Recognition of a Celeribacter polymer-forming protein by a helical minibinder

A leucine on a strand of the target, a polymer-forming protein from Celeribacter, marks the site where two helices of an 82-residue minibinder converge. An aspartate lies on the same strand, and glycine-rich loops nearby offer backbone with little side chain to cover it. The structures and outcomes described here all come from computational prediction, and no binding has been measured.

Target sequence: MINLRRVMDEDRVFSESGSYDGLIARDAVVQEGVELRLQGVVGGNLVVKRGALVYLDATVGGAIRNEGGRILPVRVLEAPFLESA

Starting binder sequence: SEEELIKEVLSFFESFPSMDPERLLKALEGMNRFIKRNPKISSSIRRKILSVIREHLPYVKNGEGRYKNFEKEFEELEKAVQ

Co-folded model of the target and the binder:
Amino acid sequence: MINLRRVMDEDRVFSESGSYDGLIARDAVVQEGVELRLQGVVGGNLVVKRGALVYLDATVGGAIRNEGGRILPVRVLEAPFLESA
Amino acid sequence: SEEELIKEVLSFFESFPSMDPERLLKALEGMNRFIKRNPKISSSIRRKILSVIREHLPYVKNGEGRYKNFEKEFEELEKAVQ
């Protein structure tokens, strides 16, 4: 059995704007004012702080807790330009 | 990093017994999507992830009720990593 010395005790905290595509086994916290494009998986809760903006394309296993930010689907960002006639 | 990926996979598997069925389903499906979207994961790392999955499959199969309902999802994850 591969042994972790302990279950990771820490939630993933996003303190810088950008994008993330990966696995987060526990909670994800998006700090105040951070703009984040989030893909992948959040096993726990997604917490969005005041003034944060999250373009959400991740699977969130727990609750989505909005504490004064904005959560938009990534489709709003990537809505297709009307290329067809 | 690939080492962080192994740690998160292990953390998910340690968390699975405490997840409700809906959360567990989402986690398995999401991990499957992630692995399929990231084919550049090296074969060495894929083998380590596969080892973790296979170590936990018998435990999953022996889980009460909800785990037997997810055996196919675990097997799909195993297949995606291979």

In the starting model, target Leu23 is surrounded by Leu5, Glu8 and Phe12 from the binder's first helix and by Met31 and Phe34 from its second. The second helix also pairs Arg37 with target Asp21 and lays Arg23 and Lys26 against the loops. Each variant is made from, and compared with, the best design so far, called the incumbent.

(1) S11A, when placed in the starting design, favorably shifts predicted binding. Ser11, on the first helix, grazes target Leu4, Met8 and Ala25, whereas alanine grazes target Ala25 and Arg26, and binder Leu10 loses its packing against target Leu4. These contacts do not explain the gain, which may reflect alanine's greater preference for a helix. The change is carried forward.

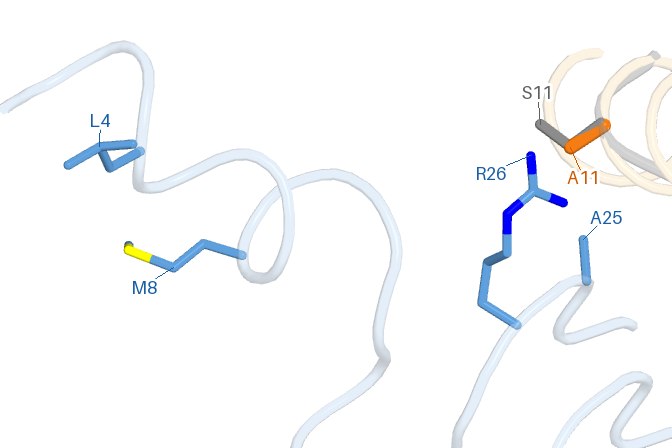
S11A near target Leu4, Met8, Ala25 and Arg26, with the old side chain gray, the new one orange and target residues blue. Dashes in these pictures mark polar contacts in a single prediction; the text counts only contacts that most of the models share.

(2) The next change is A27V, and the result is predicted to bind more tightly than the incumbent. Ala27, on the second helix, has no consistent contact with the target, but valine just reaches target Val41, Gly43 and Gly61. A somewhat larger nonpolar group plausibly fills space left open by the glycines. Val27 is retained.

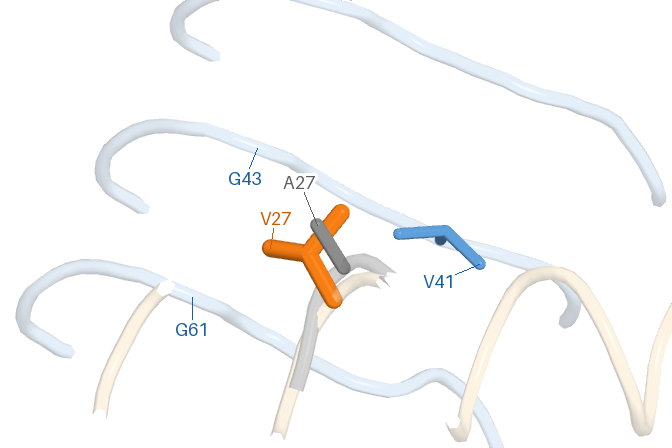
A27V with target Val41, Gly43 and Gly61.

(3) With F12Y/V27G, the design is expected to rank far below the incumbent as a binder. Binder Phe12 lies against target Leu23, Ile24, Ala25, Val41 and Gly43, with Val27 at the edge of that patch. The variant cannot be placed reliably on the target, so its contacts are unknown. Tyrosine may bury an unpaired hydroxyl, and glycine removes a side chain and may loosen the helix, but the two effects cannot be separated. Neither change is kept.

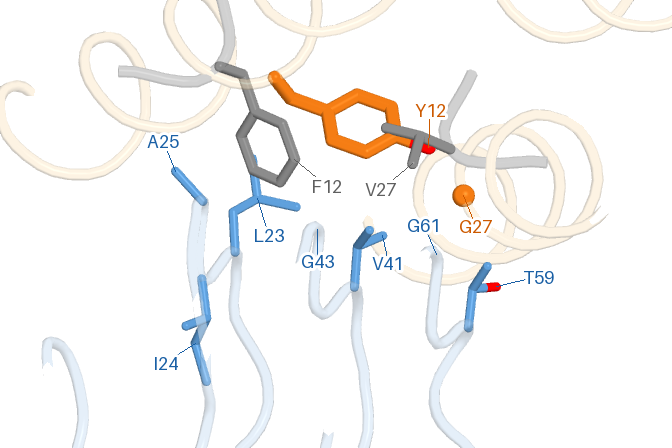
F12Y/V27G laid onto the earlier design's pose, with target residues including Leu23, Ala25, Val41 and Gly43.

(4) Versus the incumbent, the R23H/F34T variant is predicted to be the weaker binder. Both changes lie on the second helix. His23 preserves the arginine's packing against target Gly61 and forms a hydrogen bond to the backbone of Gly43. Thr34 still meets target Gly22 and Leu23, but exchanges Asp21 for Gly40. Loss of the broad aromatic face over the strand is a reasonable suspect, although the paired changes leave this unproven. The incumbent stands.

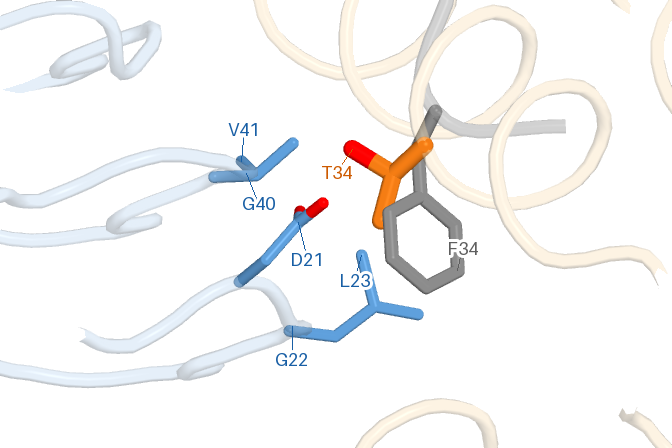
F34T with target Asp21, Gly22, Leu23, Gly40 and Val41.

(5) Modelled engagement of the target by the E8R/K26I variant wanes. Binder Glu8 rests on target Leu23 and hydrogen-bonds to the backbone of Ala25. Arginine keeps the packing, loses the bond and brings a positive charge close to target Arg12. On the second helix, the packing of Lys26 against target Thr59 gives way to glancing isoleucine contacts with Thr59, Val60 and Gly61. Repulsion, the missing bond and poorer packing could each contribute, and the pair is discarded.

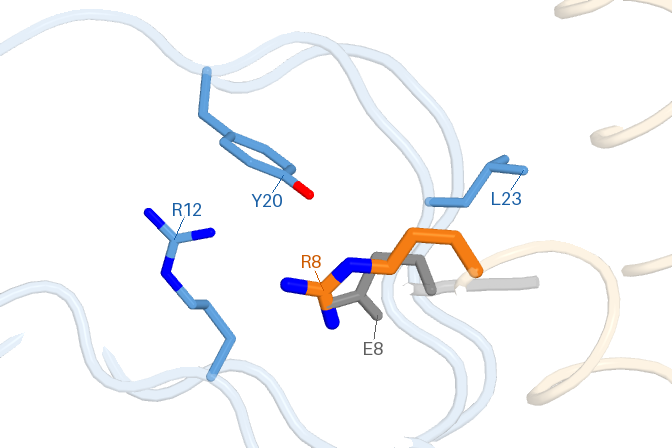
E8R with target Arg12, Tyr20 and Leu23, the old binder laid onto the new pose.

(6) R37K, introduced into the incumbent, shifts predicted binding very unfavorably. Arg37, at the end of the binder's second helix, forms a salt bridge with target Asp21, and with lysine there the model finds no dependable binding arrangement. Positive charge alone appears insufficient. Arginine's longer reach and flat guanidinium group, which can engage both oxygens of a carboxylate, probably suit this aspartate better. Arg37 stays.

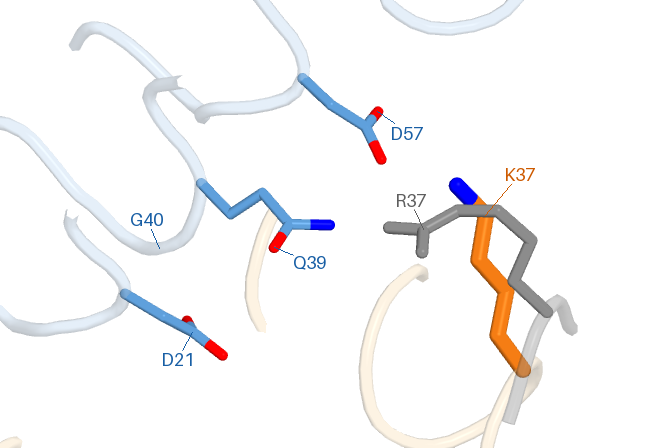
R37K with target Asp21, Gln39, Gly40 and Asp57.

(7) Here G30T is evaluated, and the computed result is a far looser binder than the incumbent. Gly30, in the second helix, lightly touches target Val41 and Thr59, while the threonine variant has no well-defined position on the target. Where even glycine is within touching distance, there is probably little room for a branched side chain, which could hold the whole helix away from the surface. The glycine is kept.

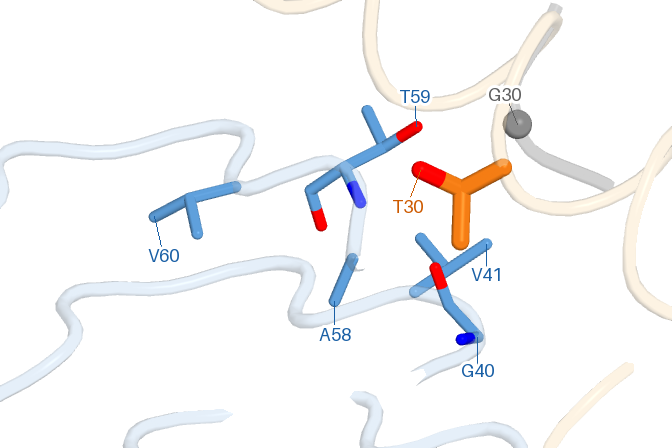
G30T laid onto the earlier design's pose, with target Gly40, Val41, Ala58, Thr59 and Val60.

(8) With M19E, the design falls below the incumbent in predicted binding. Met19, in a binder loop, skims target Gly43, and glutamate makes no lasting contact. The effects extend further: binder Phe16 gains packing against target Gly43, but binder Leu5 leaves target Leu23, Glu8 loses its bond to target Ala25, and Phe34 no longer rests on target Asp21. A peripheral change thus seems able to alter how both helices are seated. It is not adopted.

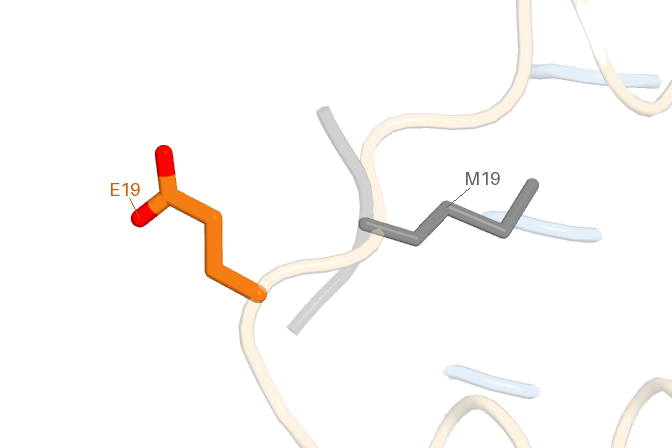
M19E, the old binder laid onto the new pose, with no target residue close enough to be drawn.

(9) Against the incumbent, the F34M variant is expected to be much the weaker binder. The ring of binder Phe34 spans target Asp21, Gly22 and Leu23, whereas methionine retains only Gly22. This isolated change suggests that hydrophobicity is not enough. A flat, rigid ring can cover the backbone exposed at a glycine together with its neighbors, a reading that also fits the earlier threonine variant. Phe34 remains.

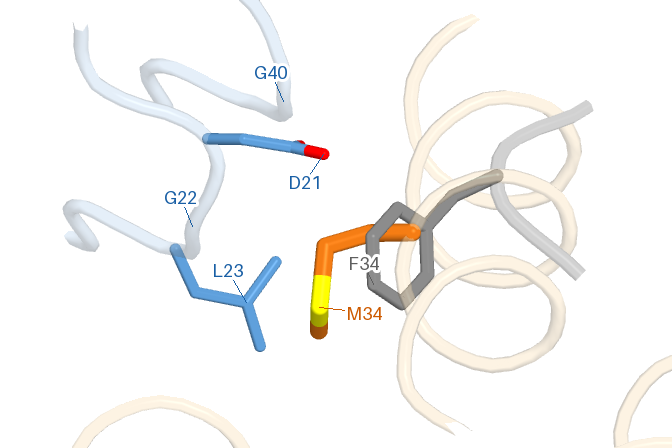
F34M with target Asp21, Gly22, Leu23 and Gly40.

(10) Predicted engagement of the target by the F12L variant intensifies. On the first helix, leucine keeps the phenylalanine's packing against target Leu23 and Ala25 and gives up Ile24, Val41 and Gly43. A smaller footprint does not in itself explain an improvement. One possibility is that the less bulky side chain lets the helices settle more comfortably around target Leu23. This variant becomes the incumbent.

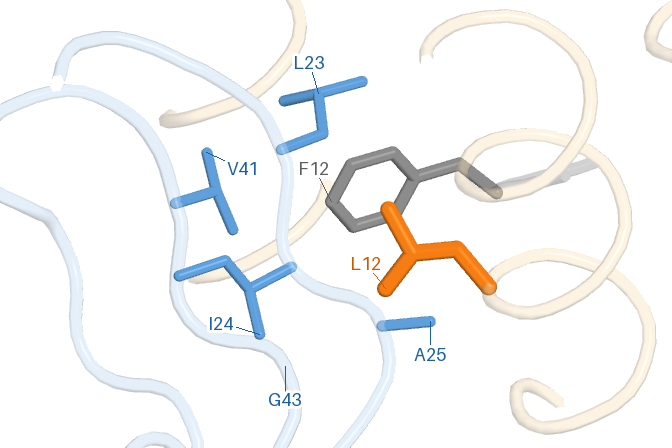
F12L with target Leu23, Ile24, Ala25, Val41 and Gly43.

(11) V27W/R33H, when placed in the incumbent, causes a large unfavorable shift in computed binding. In the incumbent's second helix, Val27 now sits against target Val41, and Arg33 hydrogen-bonds to target Thr59. The variant yields no trustworthy complex. Tryptophan may be too large for a space that suits valine, and histidine may be too short to replace arginine, so either or both could be responsible. Both are dropped.

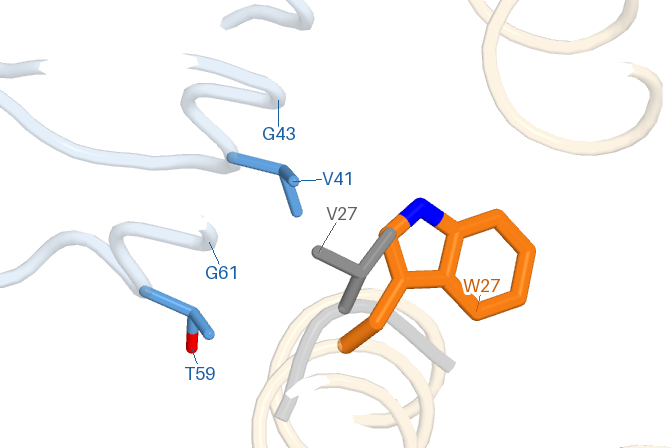
V27W with target Val41, Gly43, Thr59 and Gly61.

(12) The pair under evaluation is E8Q/N38H, and it gives a tighter predicted binder than the incumbent. Gln8 preserves the glutamate's packing against target Leu23 and its hydrogen bond to the backbone of Ala25, so those contacts do not need a negative charge. In the loop after the second helix, Asn38 only brushes target Asp21, whereas histidine hydrogen-bonds to it. That added bond is an attractive explanation, though neither change is tested alone. Both are carried forward.

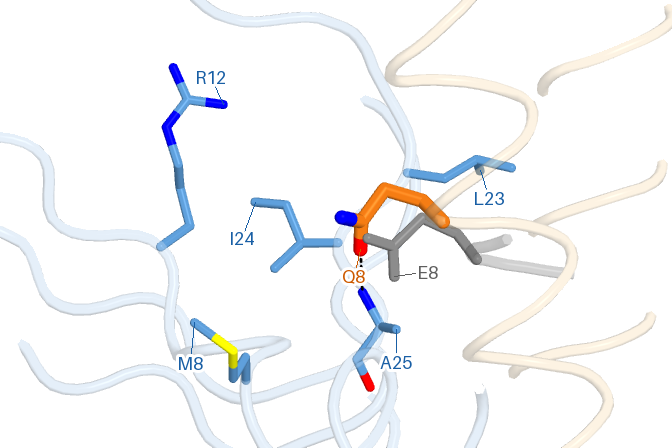
E8Q with target Met8, Arg12, Leu23, Ile24 and Ala25.

(13) With A11Y, the design is predicted to rank alongside the incumbent as a binder. Ala11 at this stage makes marginal contact with target Asp9 and Ala25, and tyrosine lies more fully against target Glu10 and Ala25. The extra surface brings no clear benefit, perhaps because it is offset by giving up a helix-favoring residue. Alanine is retained.

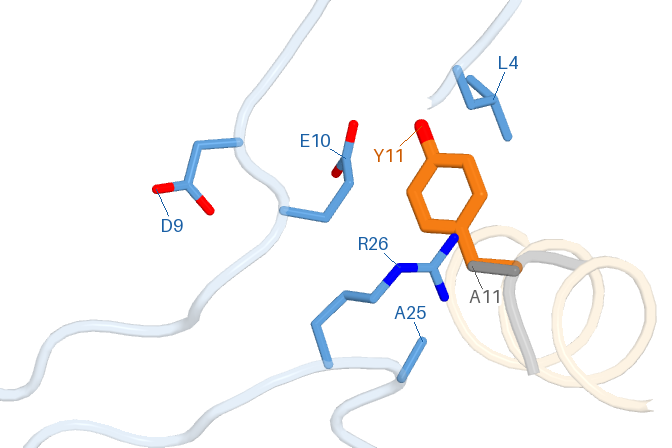
A11Y with target Leu4, Asp9, Glu10, Ala25 and Arg26.

(14) Versus the incumbent, the R23T variant is modelled as an about equally good binder. Binder Arg23 hydrogen-bonds to the backbone of target Gly43 and leans on Gly61. Threonine keeps that packing and bonds to the backbone of Gly61 instead. The glycine-rich loops apparently offer alternative partners to polar side chains of different lengths, as the earlier histidine also suggests. The incumbent is unchanged.

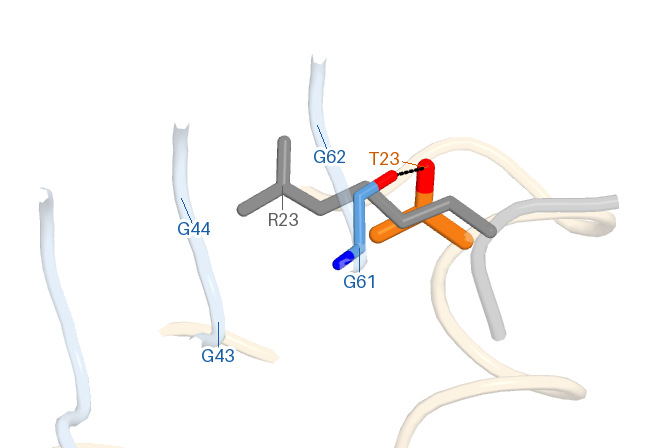
R23T with target Gly43, Gly44, Gly61 and Gly62.

(15) Computed engagement of the target by the E14R/S15Y variant persists essentially unchanged. On the first helix, Glu14 scarcely reaches target Arg6, and Ser15 has no stable partner. In the variant, Arg14 forms a salt bridge with target Glu10, while Tyr15 hydrogen-bonds to the same glutamate and covers target Ala25 and Arg26. At the rim of an interface, such interactions may only repay the cost of displacing water and ordering side chains. The pair is not taken up.

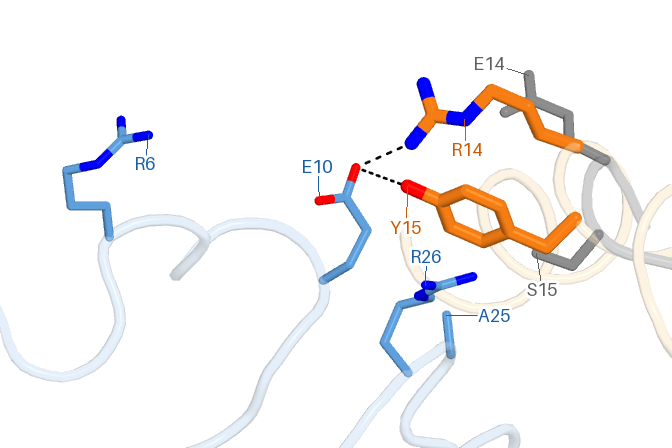
E14R/S15Y with target Arg6, Glu10, Ala25 and Arg26.

(16) K26R, when placed in the incumbent, leaves predicted binding about where it was. Binder Lys26 hydrogen-bonds to the backbone of target Val60 and lies against Gly61, whereas arginine bonds to the backbone of Gly61. One long, flexible donor seems to substitute for another along this loop, and lysine stays.

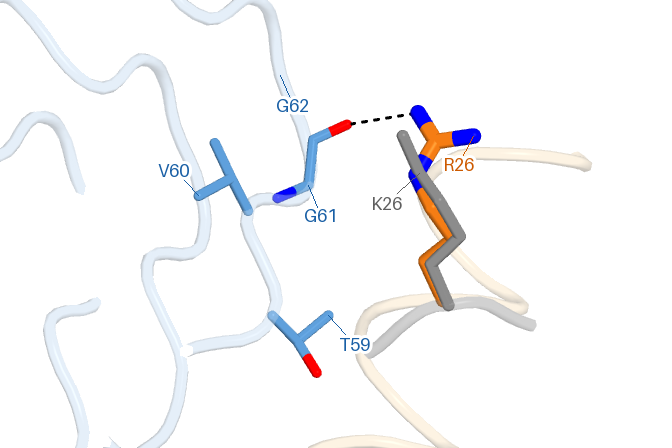
K26R with target Thr59, Val60, Gly61 and Gly62.

(17) The change evaluated is K7R, and the variant is expected to bind about as tightly as the incumbent. Lys7, on the first helix, has a faint contact with target Asp9, and arginine instead rests against target Val7. The exchange preserves the charge and probably matters little at so peripheral a position. It is not carried forward.

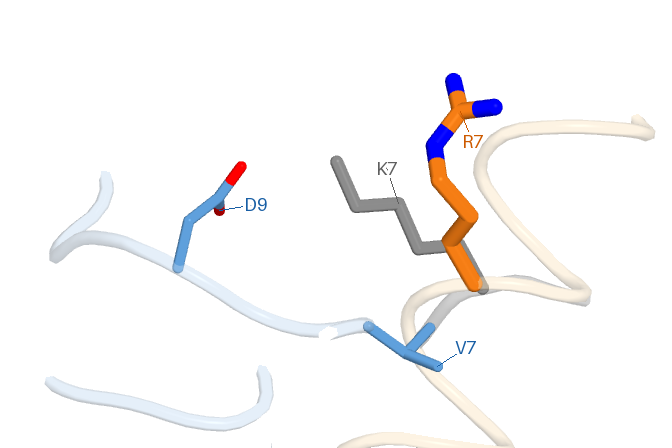
K7R with target Val7 and Asp9.

The best design overall is variant 12, which carries E8Q/S11A/F12L/A27V/N38H relative to the start. It is predicted to bind far better than the starting design, and its interface is modelled with confidence.

Final binder sequence: SEEELIKQVLALFESFPSMDPERLLKVLEGMNRFIKRHPKISSSIRRKILSVIREHLPYVKNGEGRYKNFEKEFEELEKAVQ

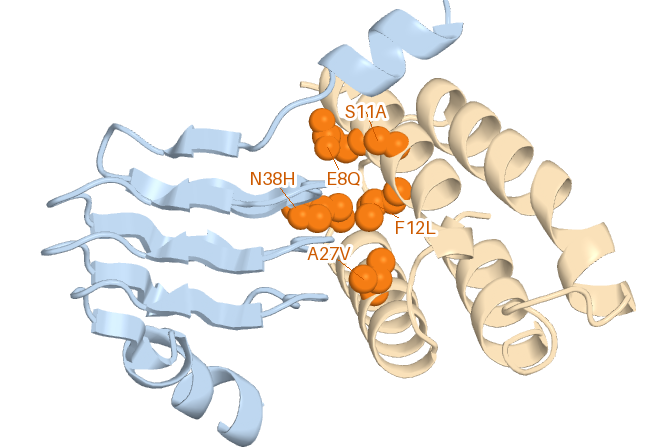
The whole final complex, with the target pale blue, the binder pale orange and the side chains that differ from the start as orange spheres.

The predictions favor a binder that encloses target Leu23 with nonpolar side chains and meets target Asp21 with well-placed polar ones. Binder Leu5, Leu12, Met31 and Phe34 form the enclosure, with leucine preferred to phenylalanine at position 12 and the aromatic ring strongly preferred to methionine at 34. Gln8 adds packing and a bond to the backbone of target Ala25. The aspartate is best served by arginine at binder position 37, joined in the best design by His38.

Facing the target's loops, the favored binder has glycine at 30, a modest nonpolar side chain such as valine at 27, and hydrogen-bond donors at 23, 26 and 33, of which the first two accept some substitution. Alanine suffices at 11, and extra contacts from positions 7, 11, 14 and 15 bring no clear predicted gain. The single changes to avoid are lysine at 37, threonine at 30, methionine at 34 and glutamate in place of Met19. Arginine at 8 and either glycine or tryptophan at 27 are also suspect, although the evidence against them comes only from paired changes.